Mutating a nanobody against a YlxR domain-containing protein

The target was a YlxR domain-containing protein from Bowdeniella nasicola.

Target sequence: MSDVVHVPERTCVGCRTRAPRDQLIRFVLREGRACYDPQAAASGRGAWLHPDETCRQAALRNRGMSRAFRTQVLAIDEITQ

Starting nanobody, numbered sequentially along the chain: DVQLVESGGGLVHPGGSLRLSCAASGRTSSIYVVGWFRQAPGKDREFVAAIVVSPGITYYADSVQGRFTISRDNDKNSVYLQMNSLKPEDTAVYYCAARTTVWVSRSDEEYDYWGRGTQVTVSS

Structure prediction before any mutation:
Amino acid sequence: MSDVVHVPERTCVGCRTRAPRDQLIRFVLREGRACYDPQAAASGRGAWLHPDETCRQAALRNRGMSRAFRTQVLAIDEITQ
Amino acid sequence: DVQLVESGGGLVHPGGSLRLSCAASGRTSSIYVVGWFRQAPGKDREFVAAIVVSPGITYYADSVQGRFTISRDNDKNSVYLQMNSLKPEDTAVYYCAARTTVWVSRSDEEYDYWGRGTQVTVSS
């Protein structure tokens, strides 16, 4: 009957291409910063991004996070050591 | 610090299969991306596949798409590369590499930790 994909699509804020959301990682806005949401469960508006350096850099250059959150985003916070 | 150890390499005939393992030890909770690279004699090291450990997003080089599958075991200490339909062109030393950030890179210079490699030879 249907070839329905069960996973919703989101637009990657870096490359601006739609993708199934299980191919993207989620960020939420906290105190002016885009914070990585590894469980994709935090409250609030989400911004979605392919987890690769190409899309990371594209989002920085094109102000993709600020566009997605409709406000200035000062930084992208990720889990690092 | 993190230690990575590859295993599972060997000699197979064209069309055969091998499963590589990358065992991580040390501060493994700091590892967010595991990648496989390979280097054939006389060639630059090239990207093969990568996995973002959580939530499990995978990337593949075009040359291996559909034939290789990267996966992760339940305990998060090991990553596997299932290699099916092997070709002579797949002959190389395969390296496991890891990043302490969530961003996959196809450039080997961006990886923080490396194993010593395991030889895969595909030959009649």
């Amino acid at each position: 009957m249907s070839d329905v994909v069960h996973v919703p699509e989101r637009t990657c804020v870096g490359c601006r291409t739609r993708a199934p959301r299980d191919q993207l990682i989620r960020f939420v806005l906290r105190e002016g910063r885009a914070c990585y949401d590894p469980q994709a469960a935090a409250s609030g508006r989400g911004a979605w991004l392919h987890p690769d350096e190409t899309c990371r850099q594209a989002a920085l250059r094109n102000r993709g996070m600020s566009r997605a959150f409709r406000t200035q985003v000062l930084a992208i916070d990720e889990i690092t050591q | 610090d993190v230690q990575l150890v590859e295993s599972g390499g060997g000699l197979v005939h064209p069309g055969g299969s091998l499963r590589l393992s990358c065992a991580a030890s040390g501060r493994t909770s700091s590892i967010y991306v595991v990648g496989w690279f390979r280097q054939a004699p006389g060639k630059d090291r090239e990207f093969v596949a990568a996995i973002v450990v959580s939530p499990g997003i995978t990337y593949y080089a075009d040359s291996v798409q559909g034939r290789f599958t990267i996966s992760r075991d339940n305990d998060k200490n090991s990553v596997y590369l299932q290699m099916n339909s092997l070709k002579p062109e797949d002959t190389a030393v395969y390296y496991c590499a890891a990043r302490t950030t969530v961003w996959v890179s196809r450039s080997d210079e961006e990886y923080d930790y490396w194993g010593r490699g395991t030889q895969v030879t595909v030959s009649s």

All structures and binding changes described here are a computational model's predictions, and none was measured.

The first variant was Y59L/V102L. In the binder's CDR2, Y59 lay against target P51 and D52 and hydrogen-bonded to D52, while V102 in CDR3 touched target I25 and Y36. The modelled interface deteriorated, and the starting sequence remained the working design. L102 reached further, to target F27, and L59 kept both neighbors but could not form the hydrogen bond. Losing the tyrosine may have outweighed any hydrophobic gain, though the two effects could not be separated.

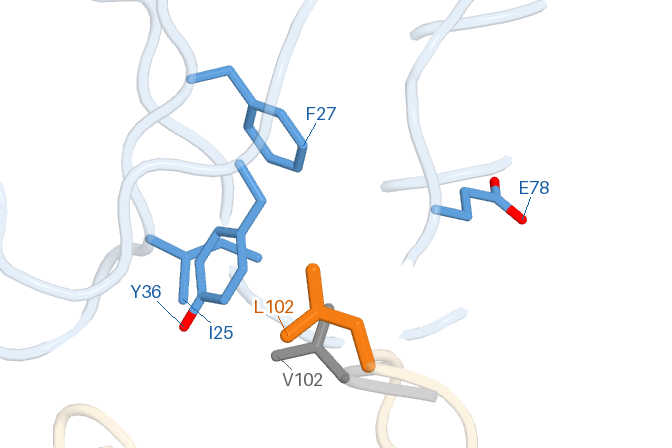
V102L beside target I25, F27, Y36 and E78, with the old side chain gray, the new one orange and target residues blue, as in all the close-ups. The close-ups each come from a single predicted structure, whose polar contacts are dashed; only those that persist from model to model count as bonds in the text.

S30N/Y59W paired a mutation at binder S30, a CDR1 residue with no consistent target contact, with another replacement of the tyrosine that bonded to target D52. Predicted binding was greatly reduced, and neither was kept. N30 made no lasting contact either, while W59 shifted to target H50 and P51, away from D52. Binder R99 also lost its salt bridge to target E53, and binder T101 its hydrogen bond to target E78, suggesting a disturbance that spread into CDR3.

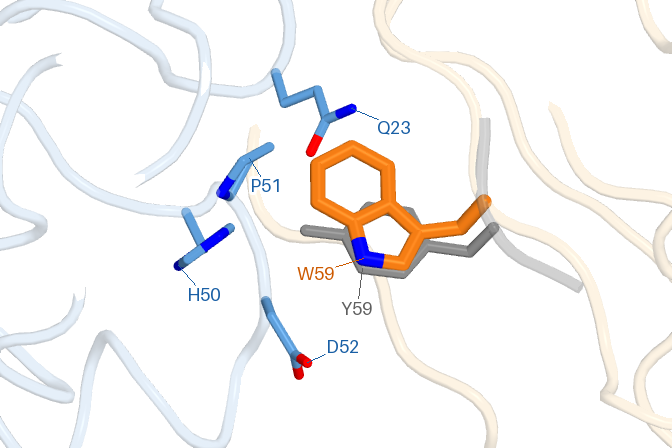
Y59W with target Q23, H50, P51 and D52.

Next came W103F. The binder's tryptophan sat among target I25, F27, L49, P51, D52, E53, R56 and E78, and donated a hydrogen bond to E78. The modelled interface improved, and this became the working design. F103 gave up I25 and the hydrogen bond but kept the rest of the pocket and added target I76. Binder T101 traded its own bond to E78 for simple packing, and binder I57 picked up target D22. The smaller ring probably seated more comfortably between the pocket's hydrophobic residues and its charged rim.

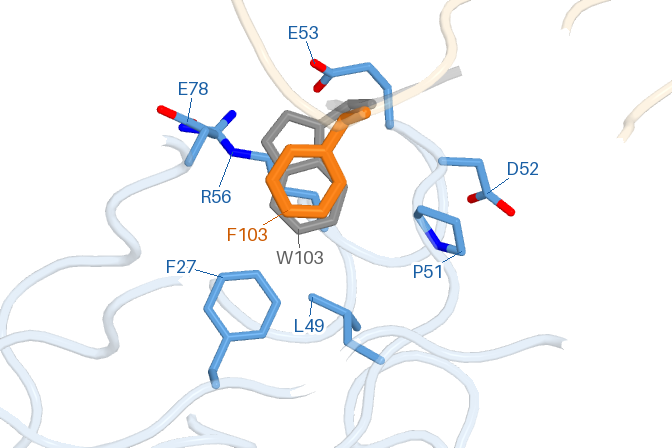
W103F among target F27, L49, P51, D52, E53, R56 and E78.

V104Y altered a binder residue whose backbone hydrogen-bonded to the backbones of target P51 and E53, and which also rested against D52. The mutation was predicted to diminish binding sharply and was dropped. Y104 preserved all those interactions, but binder Y59 lost hold of D52 altogether, and I57 lost target D22. The large ring may have crowded the space around D52 that positions 59 and 104 shared.

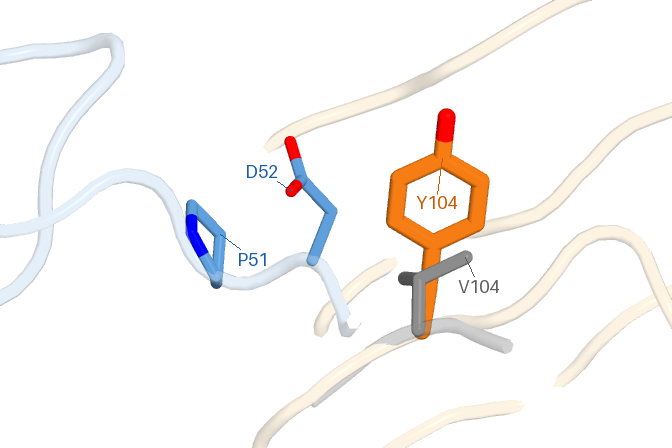
V104Y next to target P51 and D52.

V104R put a long, positive side chain in place of the same valine, beside the target's acidic D52. Here the modelled interface deteriorated badly, so the valine stayed. R104 did form a salt bridge with D52, but the backbone bond to E53 disappeared. In the binder's CDR2, P55, I57 and Y59 lost contact with target I25, D22 and P51, respectively. As with tyrosine, bulk seemed to unsettle the neighboring loop, and a charge pair did not compensate.

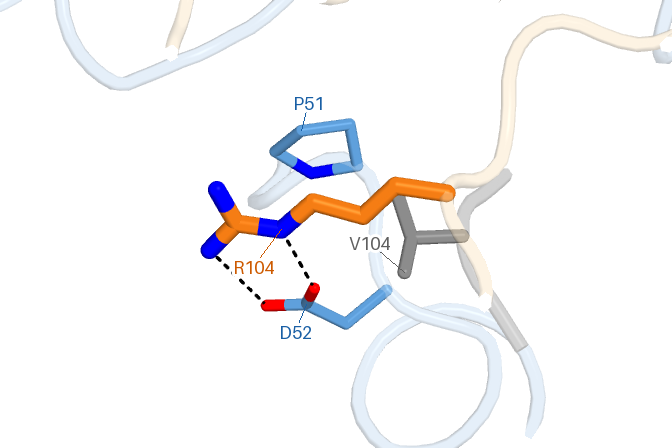
V104R alongside target P51 and D52.

In CDR2, I57H replaced a binder isoleucine that lay across target D22, Q23, L24 and P51. It was predicted to be very harmful and was not retained. H57 only grazed Q23 and left the remainder of the patch uncovered. A flat, polar ring was presumably a poor substitute for a branched aliphatic group against leucine and proline.

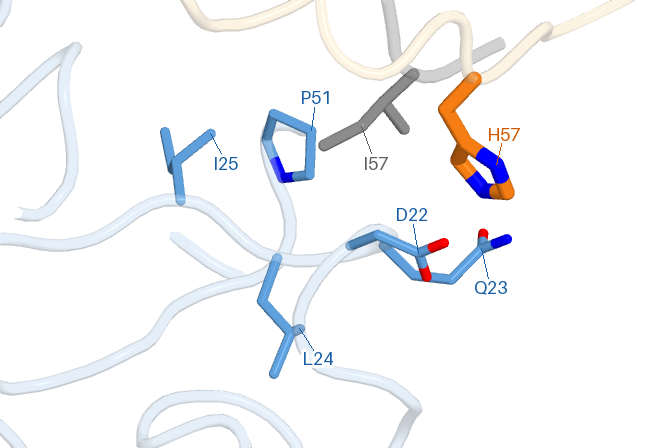
I57H with target D22, Q23, L24, I25 and P51.

Y59W was then tried alone, again replacing the binder tyrosine that contacted target P51 and bonded to D52. Predicted binding fell steeply, and the working design kept Y59. The tryptophan touched target H50, P51 and D52 without making the hydrogen bond, while binder V104 lost D52 and I57 lost D22. Together with the earlier leucine variant, this suggested that the site suited tyrosine's particular combination of ring size and hydroxyl.

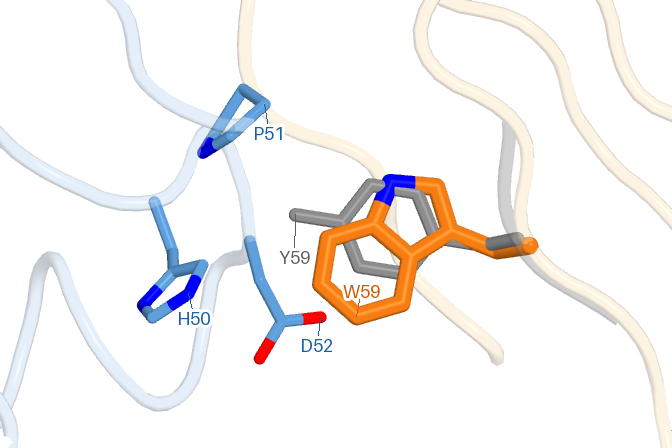
Y59W beside target H50, P51 and D52.

V102Y/F103N changed adjacent CDR3 residues: the valine, which now touched target I25, Y36 and E78, and the phenylalanine in the pocket by target F27 and L49. The pair was predicted to be severely harmful and was discarded. The model could not place this binder reliably, so no new contacts could be read. A small polar amide in a partly hydrophobic pocket was a plausible cause, but crowding by Y102 could also have contributed.

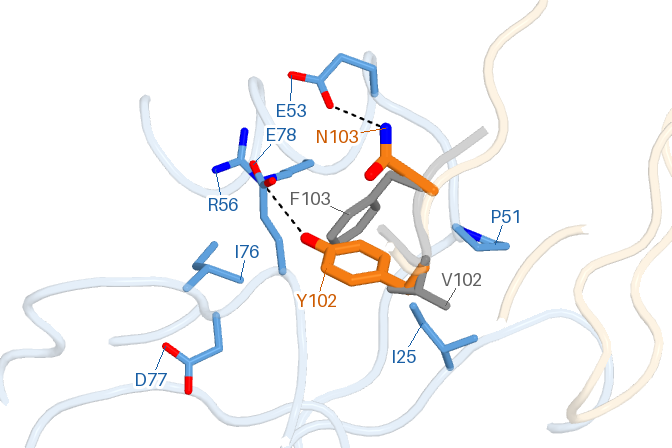
V102Y/F103N with target I25, P51, E53, R56, I76, D77 and E78.

V102A trimmed the binder valine that met target I25, Y36 and E78 down to a methyl group. Predicted binding was reduced, and the mutation was set aside. A102 reached only Y36. Binder F103 picked up I25, but V104 lost target D52. Position 102 apparently needed enough hydrophobic bulk to span the target's strand residues.

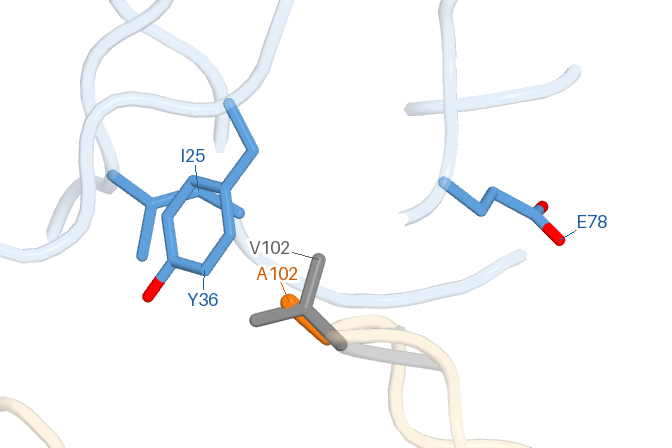
A view of V102A with target I25, Y36 and E78.

F103L exchanged the binder's ring, lodged among target F27, L49, P51, R56 and their neighbors, for an aliphatic side chain. The modelled interface deteriorated drastically, and the phenylalanine was retained. No trustworthy binding arrangement emerged, which left the structural cause uncertain, but hydrophobicity alone did not seem sufficient at this position.

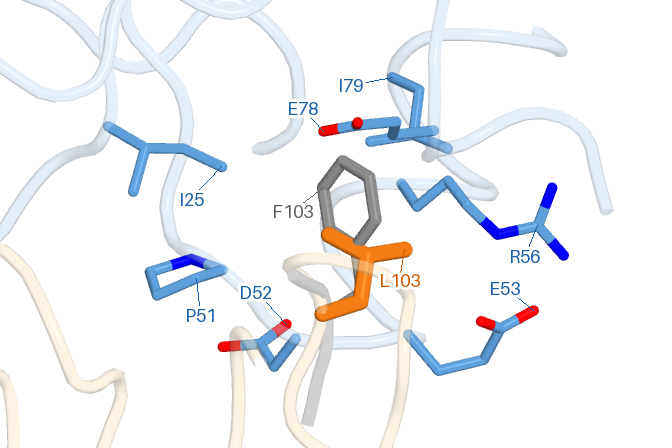
F103L with target I25, P51, D52, E53, R56, E78 and I79.

S105G removed the side chain of a binder serine that only brushed target E53. Predicted binding was essentially unchanged, so the working design stayed as it was. G105 remained just as marginal. Binder R106 gained a salt bridge to target D52, while Y59 lost its bond to that residue and a few nearby contacts loosened. These shifts may have offset one another, and the serine itself appeared to contribute little.

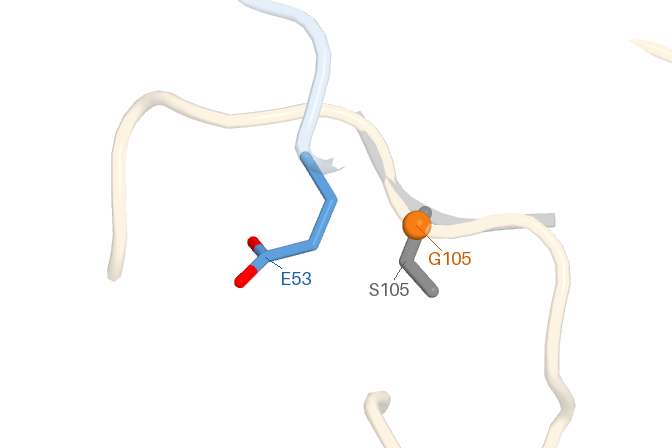
S105G near target E53.

V102I/S107K added a carbon to the binder valine touching target I25, Y36 and E78, and put a positive charge at binder S107, which had no persistent target contact. The pair was predicted to boost binding, and both mutations joined F103 in the working design. I102 covered I25, Y36 and now F27, leaving E78. K107 found no stable partner, and binder E110 came close to the like-charged target E53. Fuller hydrophobic packing by isoleucine would fit the alanine result, but lysine could have helped at a distance near this acidic surface, and neither mutation was tested alone.

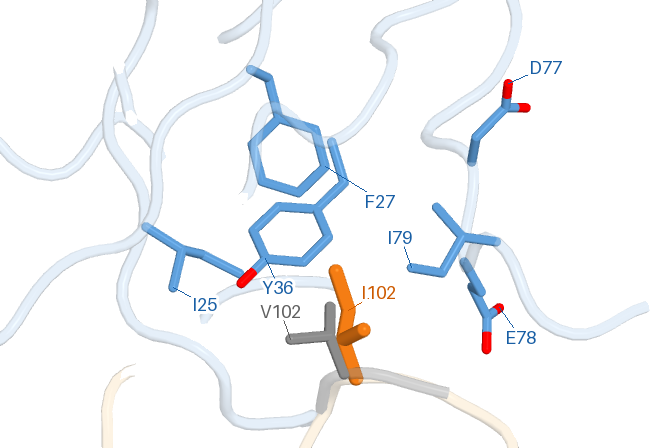
V102I with target I25, F27, Y36, D77, E78 and I79.

F103L was revisited in this background, where the binder's ring contacted target F27, L49, P51, D52, E53, R56 and E78. Predicted binding was strongly reduced, and the mutation was rejected. This time the contacts could be read: L103 touched only P51 and R56, missing F27 and L49. Binder Y32 also slipped off target I79, and P55 off I25. A broad aromatic face was probably needed to fill the pocket and steady the rest of the interface.

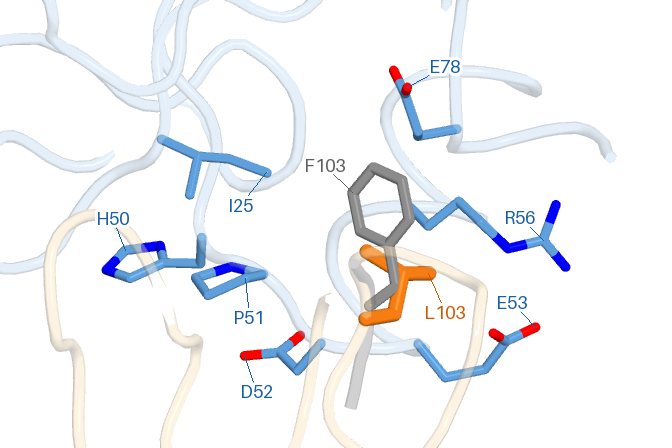
F103L among target I25, H50, P51, D52, E53, R56 and E78.

T101S took a methyl group from the binder threonine resting against target E78. It was predicted to be harmless but offered no clear gain, and was not carried forward. S101 and the backbone of binder I102 both hydrogen-bonded to E78. Meanwhile, binder Y32 lost target I79, and the bonds from binder S54 and Y59 to target Y36 and D52 vanished. The gains and losses seemed to balance.

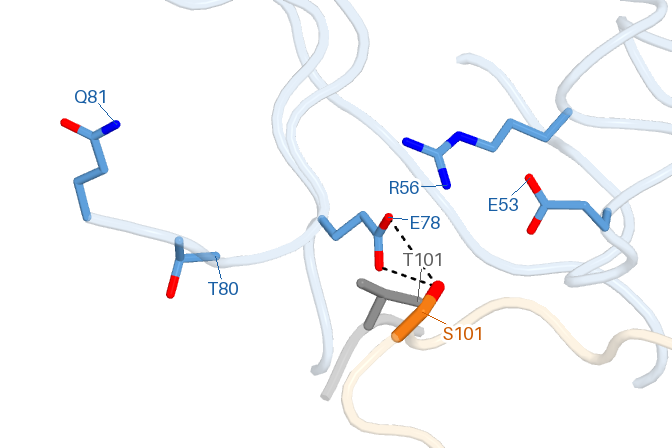
T101S with target E53, R56, E78, T80 and Q81.

F103W/V104F restored the original tryptophan in the pocket by target F27 and L49, and enlarged the binder valine whose backbone bonded to target P51 and E53. The combination was predicted to diminish binding, so the working design stood. W103 reached target I25 and I76 but not E78, and F104 kept the backbone bonds. Binder Y59 lost target P51, and Y32 lost I79. Either mutation could have been responsible, since phenylalanine had already outperformed tryptophan at 103 and larger residues had fared poorly at 104.

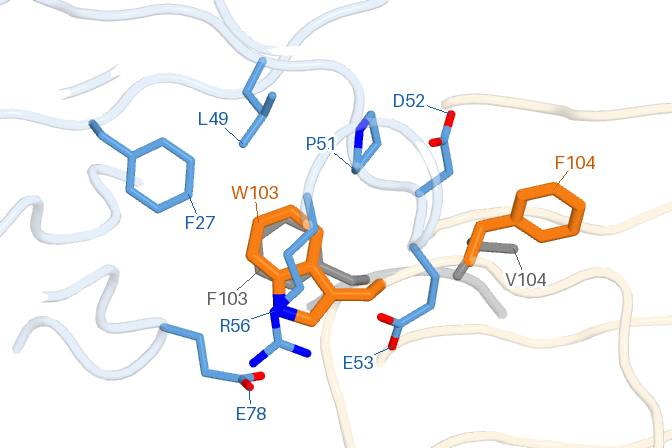
F103W/V104F with target F27, L49, P51, D52, E53, R56 and E78.

S54L changed a binder CDR2 residue that hydrogen-bonded to target Y36 through its backbone. The modelled interface was about as good as before, and the serine was left in place. L54 made the same bond and added no contacts. The side chain probably mattered little because the main chain supplied the interaction.

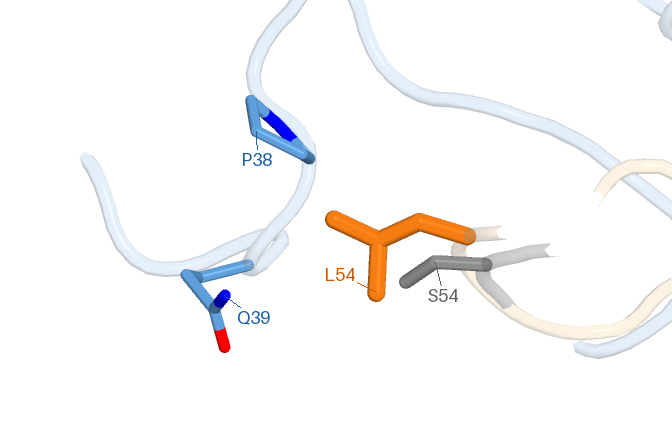
S54L near target P38 and Q39.

R99L replaced the binder arginine that lay against target E53 and formed a salt bridge with it. Predicted binding was heavily reduced, and the arginine was kept. L99 had no sustained contact with the target. Although binder E110 was no longer close to E53, relieving that like-charge pairing apparently did not make up for the lost salt bridge.

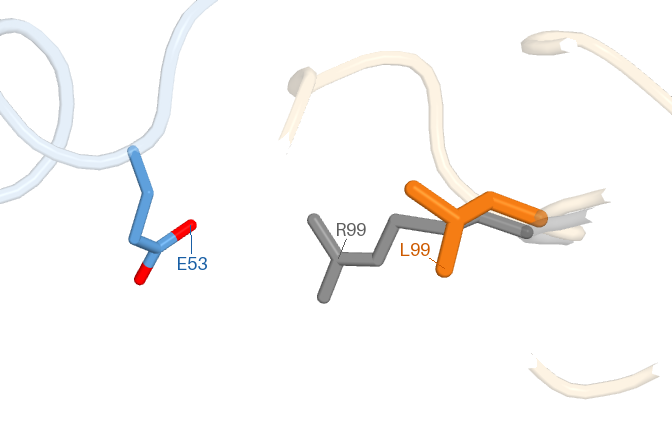
R99L beside target E53.

The best design overall was V102I/W103F/S107K, whose modelled interface was confidently placed and greatly improved over the start.

Final sequence: DVQLVESGGGLVHPGGSLRLSCAASGRTSSIYVVGWFRQAPGKDREFVAAIVVSPGITYYADSVQGRFTISRDNDKNSVYLQMNSLKPEDTAVYYCAARTTIFVSRKDEEYDYWGRGTQVTVSS

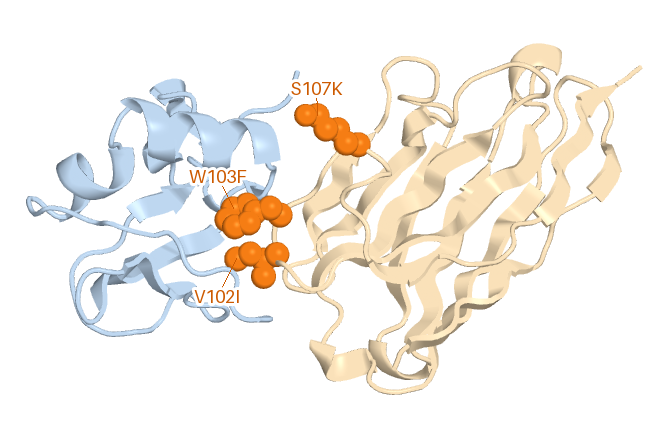
The whole final complex, with the target pale blue, the binder pale orange and the side chains that differ from the start as orange spheres.

For this target, the predictions favored an aromatic anchor at binder position 103, in the pocket formed by target F27, L49, P51 and R56, with phenylalanine preferred to tryptophan. Beside it, they favored a branched hydrophobic residue at 102 across target I25, F27 and Y36. The best design had isoleucine there, though its benefit was never separated from that of K107. A compact valine at 104 suited the backbone pairing with target P51 and E53, and arginine at 99 complemented E53. In the binder's CDR2, the predictions favored isoleucine at 57 against target Q23, L24 and P51, and tyrosine at 59 against P51 and D52. Binder positions 54, 101 and 105 tolerated the substitutions tried. The mutations to avoid, by these predictions, were those that removed the ring at 103 or the charge at 99, shrank 102, put a polar ring at 57, or added bulk at 59 or 104, even when the new side chain gained a contact of its own.